The target is a bacterial protein containing a DUF5659 domain. Its site combines a helical face, bearing aromatic and basic side chains, with neighbouring strands and loops. The binder is an antibody Fv, numbered sequentially along each chain.

Target sequence: MRKDVTSLFETSSLPLAGAIICSGISLDSVVKNPDGKSVFIFDRSNNPGLDQVIQDFWKKSLRTEPNAFWEAIRFLKSRIYGG

Starting design and first lead: VH: QVQLVQSGAEVKKPGSSVKVSCKASGGSVSIGPVSWVRQAPGQGLEWMGWIFSIFDLLNYAQKFQGRVIITADESSNTAYMELNSLKSEDTAVYYCAKEEQTEEDIFSTDPGPKSQIWGQGTMVTVSS VL: DIVLTQTPLSLPVSLGDQASISCRSSQSPLNINGFSFIHWYLQKPGQSPKLLIYKTSNRASGVPDRFSGSGSGTDFTLKISRVEAEDLGVYFCSQTIRGVRTTFGAGTKLELK

This is the structural model for those sequences.
Amino acid sequence: MRKDVTSLFETSSLPLAGAIICSGISLDSVVKNPDGKSVFIFDRSNNPGLDQVIQDFWKKSLRTEPNAFWEAIRFLKSRIYGG
Amino acid sequence: QVQLVQSGAEVKKPGSSVKVSCKASGGSVSIGPVSWVRQAPGQGLEWMGWIFSIFDLLNYAQKFQGRVIITADESSNTAYMELNSLKSEDTAVYYCAKEEQTEEDIFSTDPGPKSQIWGQGTMVTVSS
Amino acid sequence: DIVLTQTPLSLPVSLGDQASISCRSSQSPLNINGFSFIHWYLQKPGQSPKLLIYKTSNRASGVPDRFSGSGSGTDFTLKISRVEAEDLGVYFCSQTIRGVRTTFGAGTKLELK
């Protein structure tokens, strides 16, 4: 049974999704929008720090290690292409 | 803007291998997928696989799994397709095709083609 | 596996005619690939294929507006409002699932009567 949709955060921003992963929050799932773009799904219910990471990202105060960020981007790309 | 130039025609014996090159200019071979498609004489198009080398992504069509090796060499800006254990039914024109991508496009979550450039094709003839 | 069935396989026309080519997919994927997209290519005699339409209805750069694509689900159509001599050749539809597998239709030859 999937979680209540109000607990889910969706984004099609690759940089934001990568930053969330670098902050230790696992990707829940990947779905497609009607226009064919992939959307990354994260679950708040097991990740109470998720909203803070999102805020820090938009405030440009979030810091990540560069190689970890690139690896997160590569991982997300592999999920877009069916990996 | 991007141009793809493929290696010349080859005649091969059954059981041998062929390696076709696809040199990009006006853009990087590693930025955007490079696909390989073949066309037997008088026949339609058959997708073989693709590589998206900046992300280390590689996919082969099931029919060619185990016989095809697709690689890219960033230093020479060239993609390669090697087909092993050649048979007469492998006689075809082999094309490379590349999506043109900007830096913004490489961060796109949309995997579909938007703009493509094709190489001129490489005839490979397998005859005993 | 997805099979793309193009009809007709041969389409004789006079210049200035309207032309319509059909592509039917044997199935659409479900869940995260619940939307099907067909791409259209033209291969002129002696030339490499060239992308005409991507994602069902978007014209590629430099493609004249006499070309239009439409469809959804499993049924897709390419239309040419007024056929010109440079439009002659073989038209292929294709479908890519999850960015992994590409399938081509058998082709439709647009040729003069």
């Amino acid at each position: 049974m999937r979680k209540d949709v109000t607990s889910l955060f969706e984004t099609s921003s690759l940089p934001l999704a990568g930053a969330i992963i670098c902050s230790g929050i696992s990707l829940d799932s990947v779905v497609k929008n009607p226009d064919g773009k992939s959307v990354f799904i994260f679950d708040r219910s097991n990740n109470p720090g998720l909203d803070q990471v999102i805020q820090d990202f938009w405030k440009k105060s979030l810091r990540t290690e560069p190689n970890a960020f690139w690896e997160a981007i590569r991982f997300l790309k592999s999920r877009i292409y069916g990996g | 803007q991007v141009q793809l130039v493929q290696s010349g025609a080859e005649v091969k014996k059954p059981g041998s291998s062929v390696k076709v090159s696809c040199k990009a200019s006006g853009g990087s071979v590693s930025i955007g997928p490079v696909s390989w498609v073949r066309q037997a004489p008088g026949q339609g198009l058959e997708w073989m696989g693709w590589i998206f080398s900046i992300f280390d992504l590689l996919n082969y069509a099931q029919k060619f799994q185990g016989r095809v090796i697709i690689t890219a060499d960033e230093s020479s800006n060239t993609a390669y397709m090697e087909l092993n254990s050649l048979k007469s039914e492998d006689t075809a024109v082999y094309y490379c095709a590349k999506e043109e991508q900007t830096e913004e496009d490489i961060f796109s979550t949309d995997p579909g083609p938007k703009s493509q450039i094709w190489g001129q094709g490489t005839m490979v003839t397998v005859s005993s | 596996d997805i099979v793309l069935t193009q009809t007709p396989l041969s389409l004789p026309v006079s210049l200035g005619d309207q032309a319509s080519i059909s592509c039917r997919s044997s199935q659409s994927p479900l869940n995260i690939n619940g939307f099907s997209f067909i791409h259209w290519y033209l291969q002129k005699p002696g030339q490499s294929p060239k992308l005409l339409i991507y994602k069902t209805s978007n014209r590629a750069s430099g493609v004249p507006d006499r070309f239009s694509g439409s469809g959804s689900g499993t049924d897709f159509t390419l239309k040419i409002s007024r056929v010109e001599a440079e439009d002659l050749g073989v038209y292929f539809c294709s479908q890519t699932i999850r960015g992994v597998r590409t399938t081509f239709g058998a082709g439709t030859k647009l040729e003069l009567k």

Every verdict on binding here comes from scoring the interface of a predicted structure, so neither structures nor outcomes are measured.

## Round 1

What happens with VH F55L, F107L and T109R?

Prediction: The variant ranks worse than the starting design, with no reliable pose. In the lead, VH F55 rests on target W70, I73, R74 and K77, VH F107 on target L14 and I73, and VH T109 hydrogen-bonds to target S38. Leucines may cover less surface, and arginine may crowd the threonine's niche.

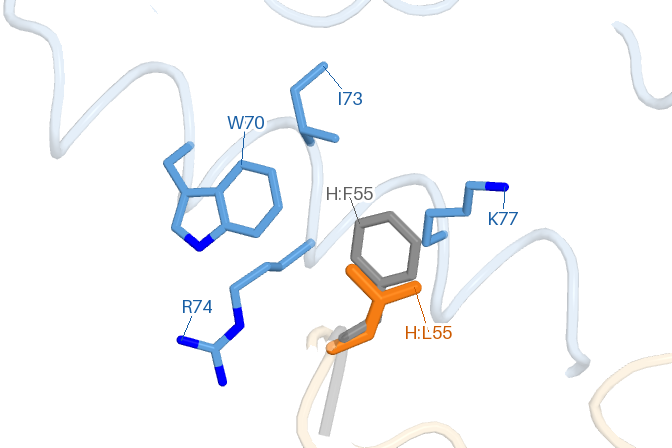
VH F55L laid onto the earlier pose, with the old side chain gray, the new one orange, and target W70, I73, R74 and K77 blue. In every panel, a dashed line is a polar contact in that particular model; the discussion ignores those that don't recur across predictions.

## Round 2

How do VH F52D and N59S fare with VL F35V and F37Y?

Prediction: This is a poorer predicted binder, and its placement is uncertain. The original phenylalanines meet target Y81 (VH F52), N33 and P34 (VL F35), and G36 (VL F37), while VH N59 has no steady partner. Losing two rings plausibly costs packing.

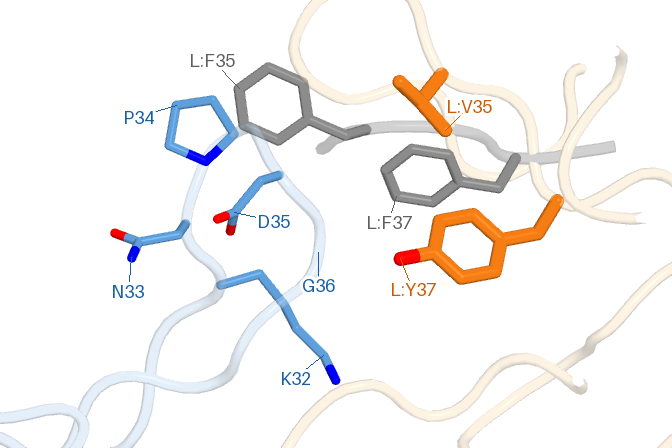
VL F37Y and F35V beside target K32 through G36.

## Round 3

What about VH F52Y, F55V and T109V?

Prediction: The predicted effect is negative. No dependable pose emerges, but valine offers the target helix less surface than VH F55 does. It also lacks the hydroxyl with which VH T109 bonds to the backbone of target S38.

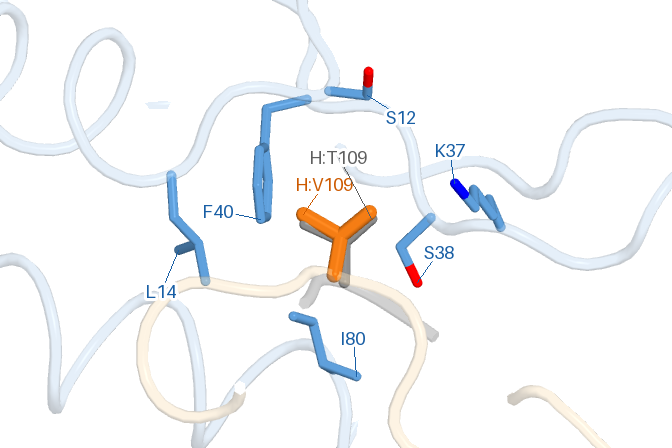
VH T109V among target L14, S38, F40 and I80.

## Round 4

What follows from VH I54L and I106F with VL G34N and R98N?

Prediction: The design ranks better and becomes the current lead. VH F106 keeps the backbone hydrogen bond to target K77 and adds packing on target W70, which VH 54 touches before and after. VL N98 settles against target Y81, which the arginine only grazed, while VL 34 stays free. These gains may outweigh VH F107 and T109 losing target L14, though no swap is tested alone.

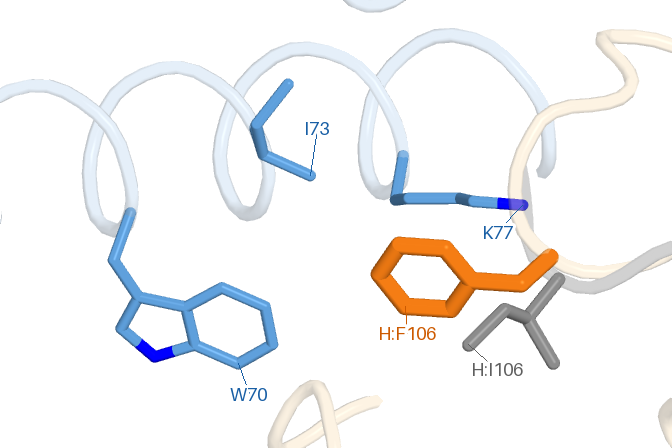
VH I106F near target W70, I73 and K77.

## Round 5

How does the lead respond to VH T109D with VL L30V and N98P?

Prediction: The modelled interaction gets weaker, and the pose changes. VH 109 gives up target S38, F40 and I80 and merely brushes Y81, suggesting that a charge suits this largely nonpolar niche poorly. VL 98 moves to target S78 and R79, and VL 30 loses its faint touch on target P34.

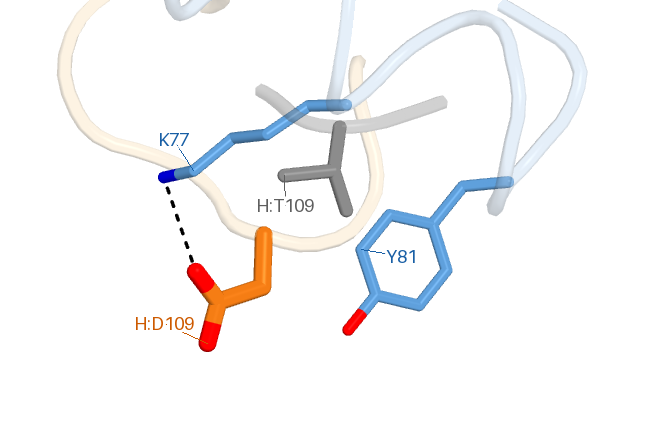
VH T109D near target K77 and Y81, with the old binder laid onto the new pose.

## Round 6

What do VH L54I and VL L30V do together?

Prediction: The pair is predicted to be harmful. The pose shifts, VH I54 only skims target W70, VL 30 leaves target P34, and VL F37 leaves target D35. Both new side chains branch closer to the backbone, which may alter the fit.

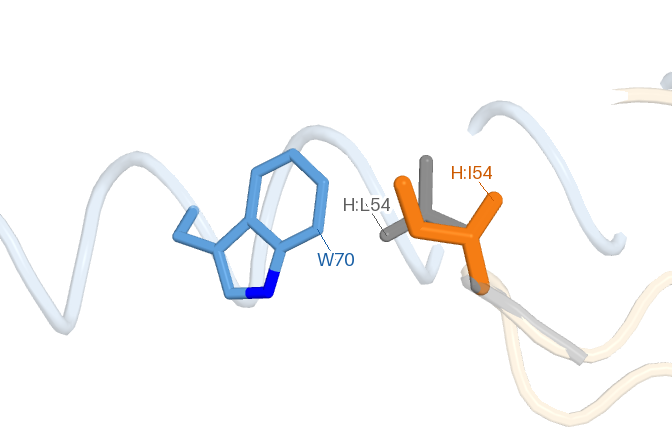
VH L54I beside target W70.

## Round 7

Where do VH L57K, F106Y and S108K with VL L30G land?

Prediction: They rank far worse, without a trustworthy pose. In the lead, VH L57 lies on target S78 and Y81, and the backbones of VH F106 and S108 bond to target K77. Two added lysines may be repelled by this basic helix.

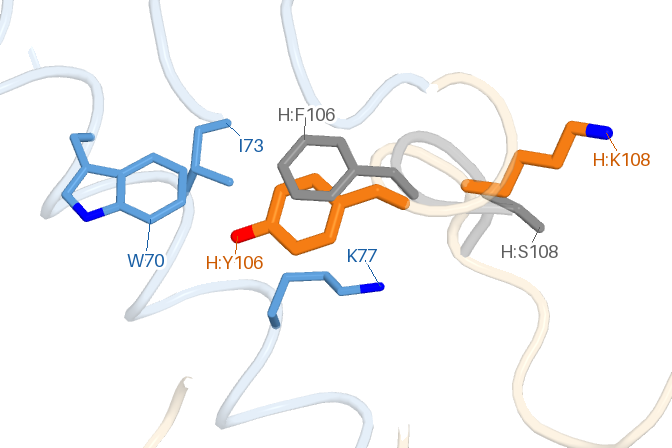
VH F106Y and S108K near target W70, I73 and K77.

## Round 8

What comes of VH L54I, D105E, F106I and T109D?

Prediction: The result is a far poorer predicted binder that cannot be placed reliably. The swaps alter VH L54 and F106, both on target W70, and remove the VH T109 hydroxyl that bonds to target S38. These seem likelier causes than VH 105, which only grazes target K77 in the lead.

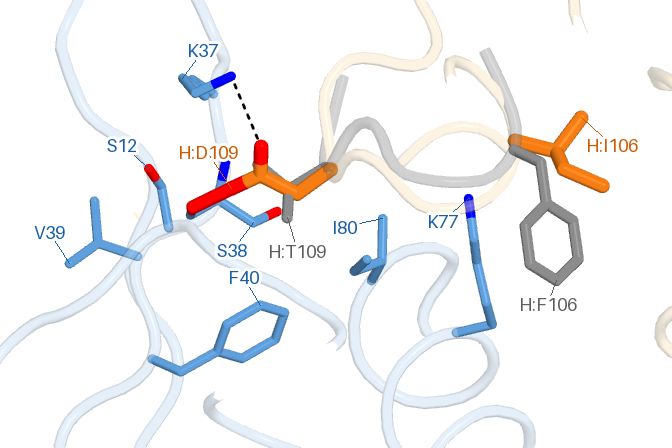
VH T109D and F106I with target S38, F40, K77 and I80.

## Round 9

How does VH F106L fare alongside VL N31D, N34G and F35Y?

Prediction: The predicted effect is negative. VH L106 keeps the bond to target K77 but loses W70, and VL Y35 keeps target K32 but loses G36. A faint touch on target K32 passes from VL 31 to VL 34. A new hydrogen bond from VH Q101 to target Y81 apparently fails to offset the lost packing.

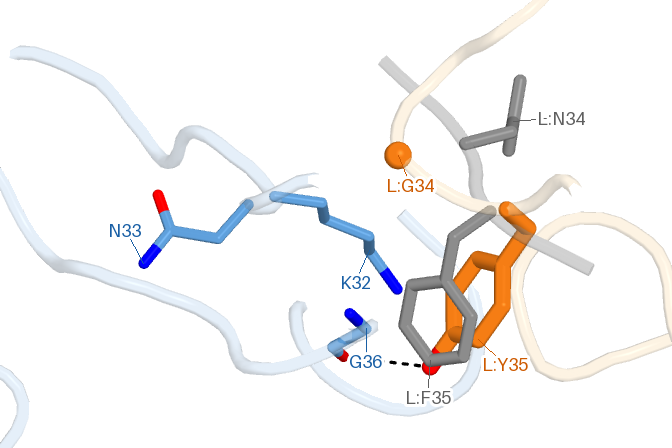
VL F35Y and N34G beside target K32, N33 and G36.

## Round 10

What if VH T109D comes with VL N98T and V100L?

Prediction: The set ranks about the same, so the current lead stays. In a different pose, VH D109 trades target S38 for a backbone hydrogen bond to target Y81. Both VL positions leave that tyrosine: T98 meets target S29 and the V30 backbone, and L100 meets target L27 and D28. These new contacts may compensate, so the tie does not show that aspartate fits the original niche.

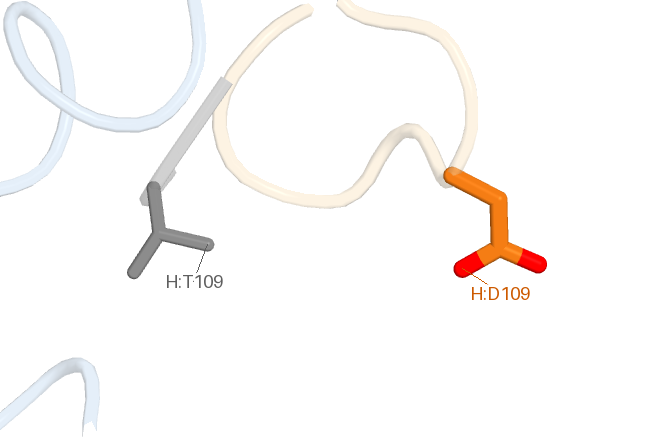
VH T109D, with the old binder laid onto the new pose and no target residue close enough to draw.

## Round 11

What is the effect of VH Q101M and F107W with VL F37M?

Prediction: The modelled interaction gets stronger, making this the current lead. Where VH F107 touched target P15, W107 covers both L14 and P15, and its larger ring plausibly suits this hydrophobic patch. VH 101 still only brushes target Y81, and VL 37 exchanges target D35 and G36 for a slight touch on P34. Tryptophan is the likeliest contributor, but it is not isolated.

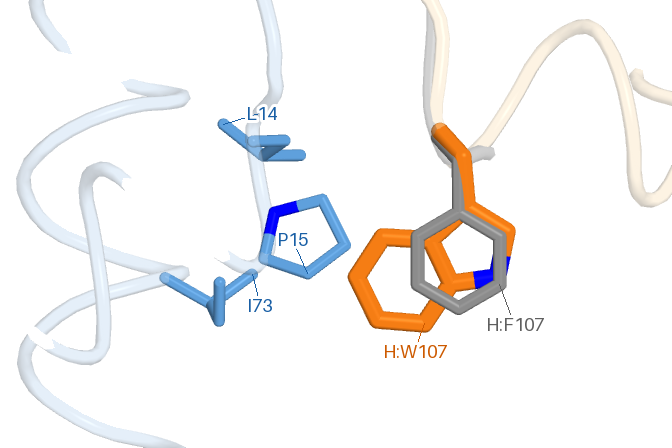
VH F107W near target L14, P15 and I73.

## Round 12

How about VH T109D and P111I with VL N98P?

Prediction: The combination is predicted to be very harmful, and the pose is unresolved. In the lead, VH T109 bonds to target S38 and VH P111 rests on target I80 and Y81. Besides the new charge, removing one proline and adding another may reshape two loops.

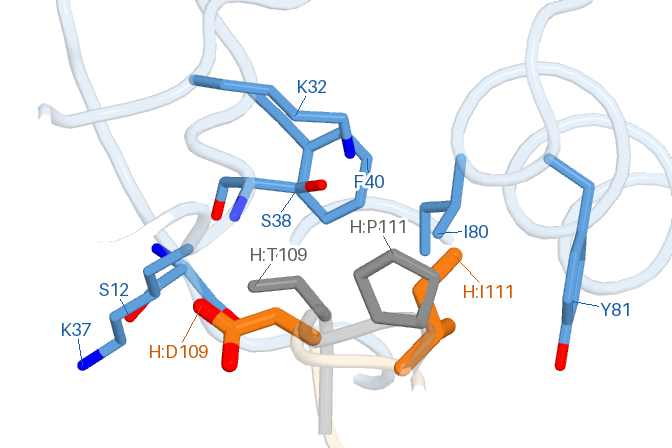
VH T109D and P111I with target S38, F40, I80 and Y81.

## Round 13

What do VL I32L and T56I bring?

Prediction: They give a better predicted binder, which becomes the current lead. VL 32, lacking a steady partner in the previous lead, now forms a backbone-to-backbone hydrogen bond with target K32, so leucine may act through loop positioning. VL 56 makes no steady contact either way, and VH T109 loses target S12.

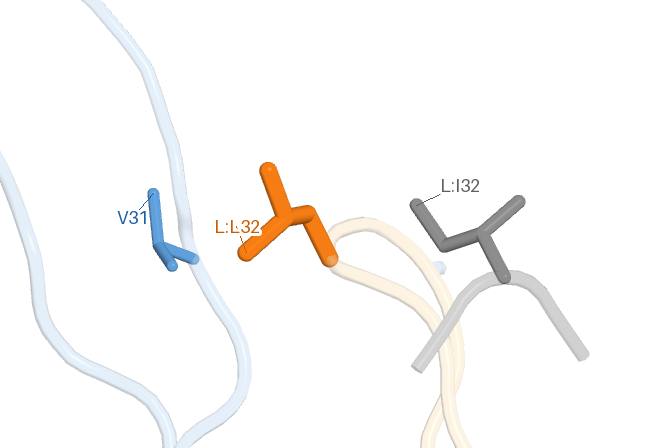
VL I32L beside target V31, with the old binder laid onto the new pose.

## Round 14

What happens with VH L54I, L57I and S108G plus VL L32G?

Prediction: The swaps are predicted to be harmless overall, and the current lead stays. VH G108 keeps the backbone bond to target K77, which needs no side chain. VH 54 loses its bond to target R74, VL 32 its bond to target K32, and VH F106 its packing on target W70. VH 57 trades target Y81 for K77, and VH D110 gains target K37. The contacts do not readily explain the tie.

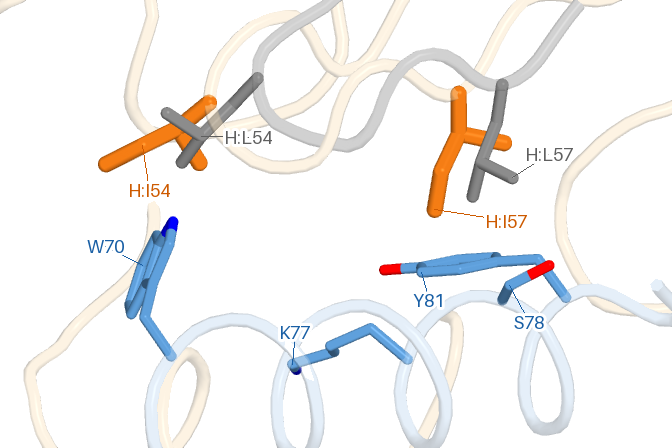
VH L57I and L54I near target W70, K77, S78 and Y81.

## Round 15

Where do VH F55E and P111N with VL N34D leave the design?

Prediction: The modelled interaction gets much weaker. VH E55 keeps target K77 but loses W70 and R74, suggesting that an opposite charge cannot replace the ring. VH N111 adds packing and a hydrogen bond at target I80, and VL 34 still grazes target K32. Meanwhile, the bonds from VL L32 and K55 to target K32 and D35 disappear.

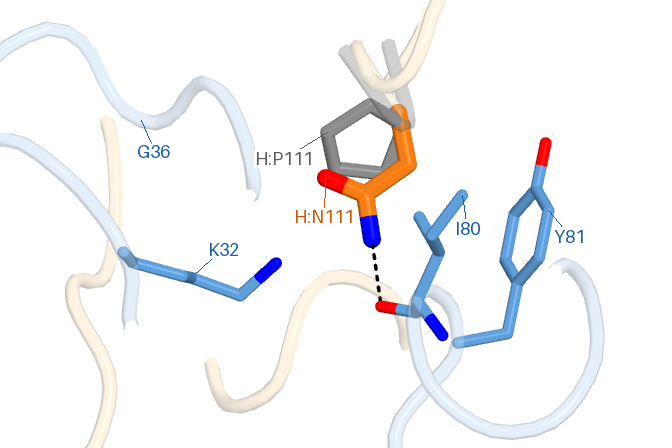
VH P111N with target K32, G36, I80 and Y81.

## Round 16

What results from VH F106E, W107Q and D110R with VL V100Y?

Prediction: The variant ranks far worse and adopts another pose. VH E106 gains a salt bridge to target R74, but VH Q107 abandons target L14, P15 and I73. VH R110 has no steady partner, and VL Y100 leaves target Y81. The lost hydrophobic packing probably outweighs the new charge pair.

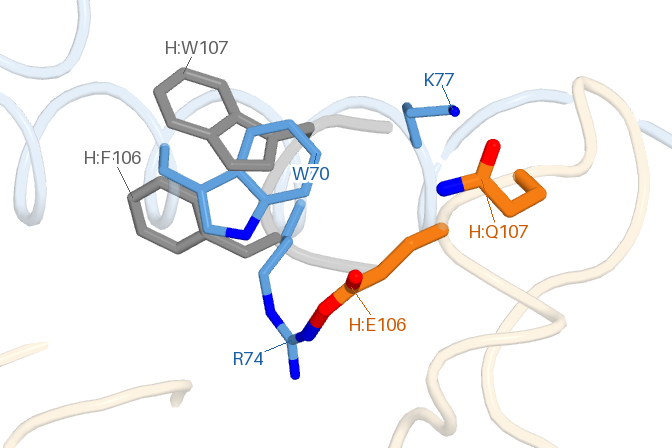
VH F106E and W107Q near target W70, R74 and K77, with the old binder laid onto the new pose.

## The design and its target

The best design is the round 13 lead, carrying VH I54L, Q101M, I106F and F107W with VL I32L, G34N, F37M, T56I and R98N. It ranks far better than the start, and its predicted interface is moderately confident.

Final sequence: VH: QVQLVQSGAEVKKPGSSVKVSCKASGGSVSIGPVSWVRQAPGQGLEWMGWIFSLFDLLNYAQKFQGRVIITADESSNTAYMELNSLKSEDTAVYYCAKEEMTEEDFWSTDPGPKSQIWGQGTMVTVSS VL: DIVLTQTPLSLPVSLGDQASISCRSSQSPLNLNNFSMIHWYLQKPGQSPKLLIYKISNRASGVPDRFSGSGSGTDFTLKISRVEAEDLGVYFCSQTINGVRTTFGAGTKLELK

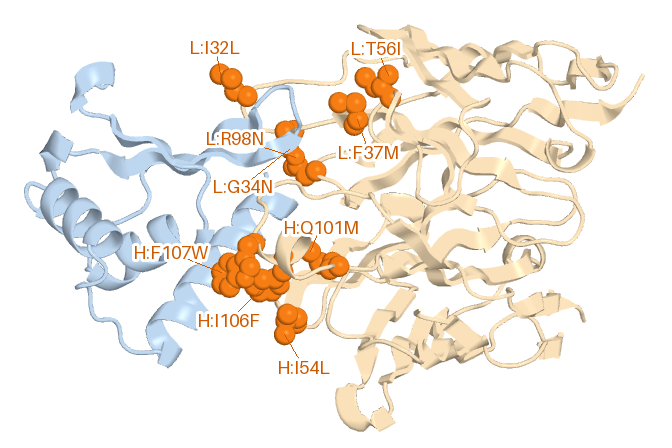
The final complex, with the target pale blue, the binder pale orange and side chains that differ from the start as orange spheres.

The predictions favor aromatic cover on the target's helices: VH F55 and F106 on target W70, and VH W107 on target L14, P15 and I73. Target Y81 is surrounded by mostly nonpolar side chains, from VH W50, F52, L57 and P111 and VL N98 and V100. In this pose, threonine suits VH 109, bonding to target S38 while fitting against L14, F40 and I80.

Polar links complete the interface. VH D56 pairs with target R74, the VH 106 and 108 backbones hold target K77, and VL L32 and K55 bond to the backbones of target K32 and D35.

Because swaps come in groups, single-position lessons remain inferences. Still, the predictions disfavor removing the rings at VH 55, 106 and 107, adding lysines beside the basic helix, replacing VH P111, or putting a charge into the VH 109 niche.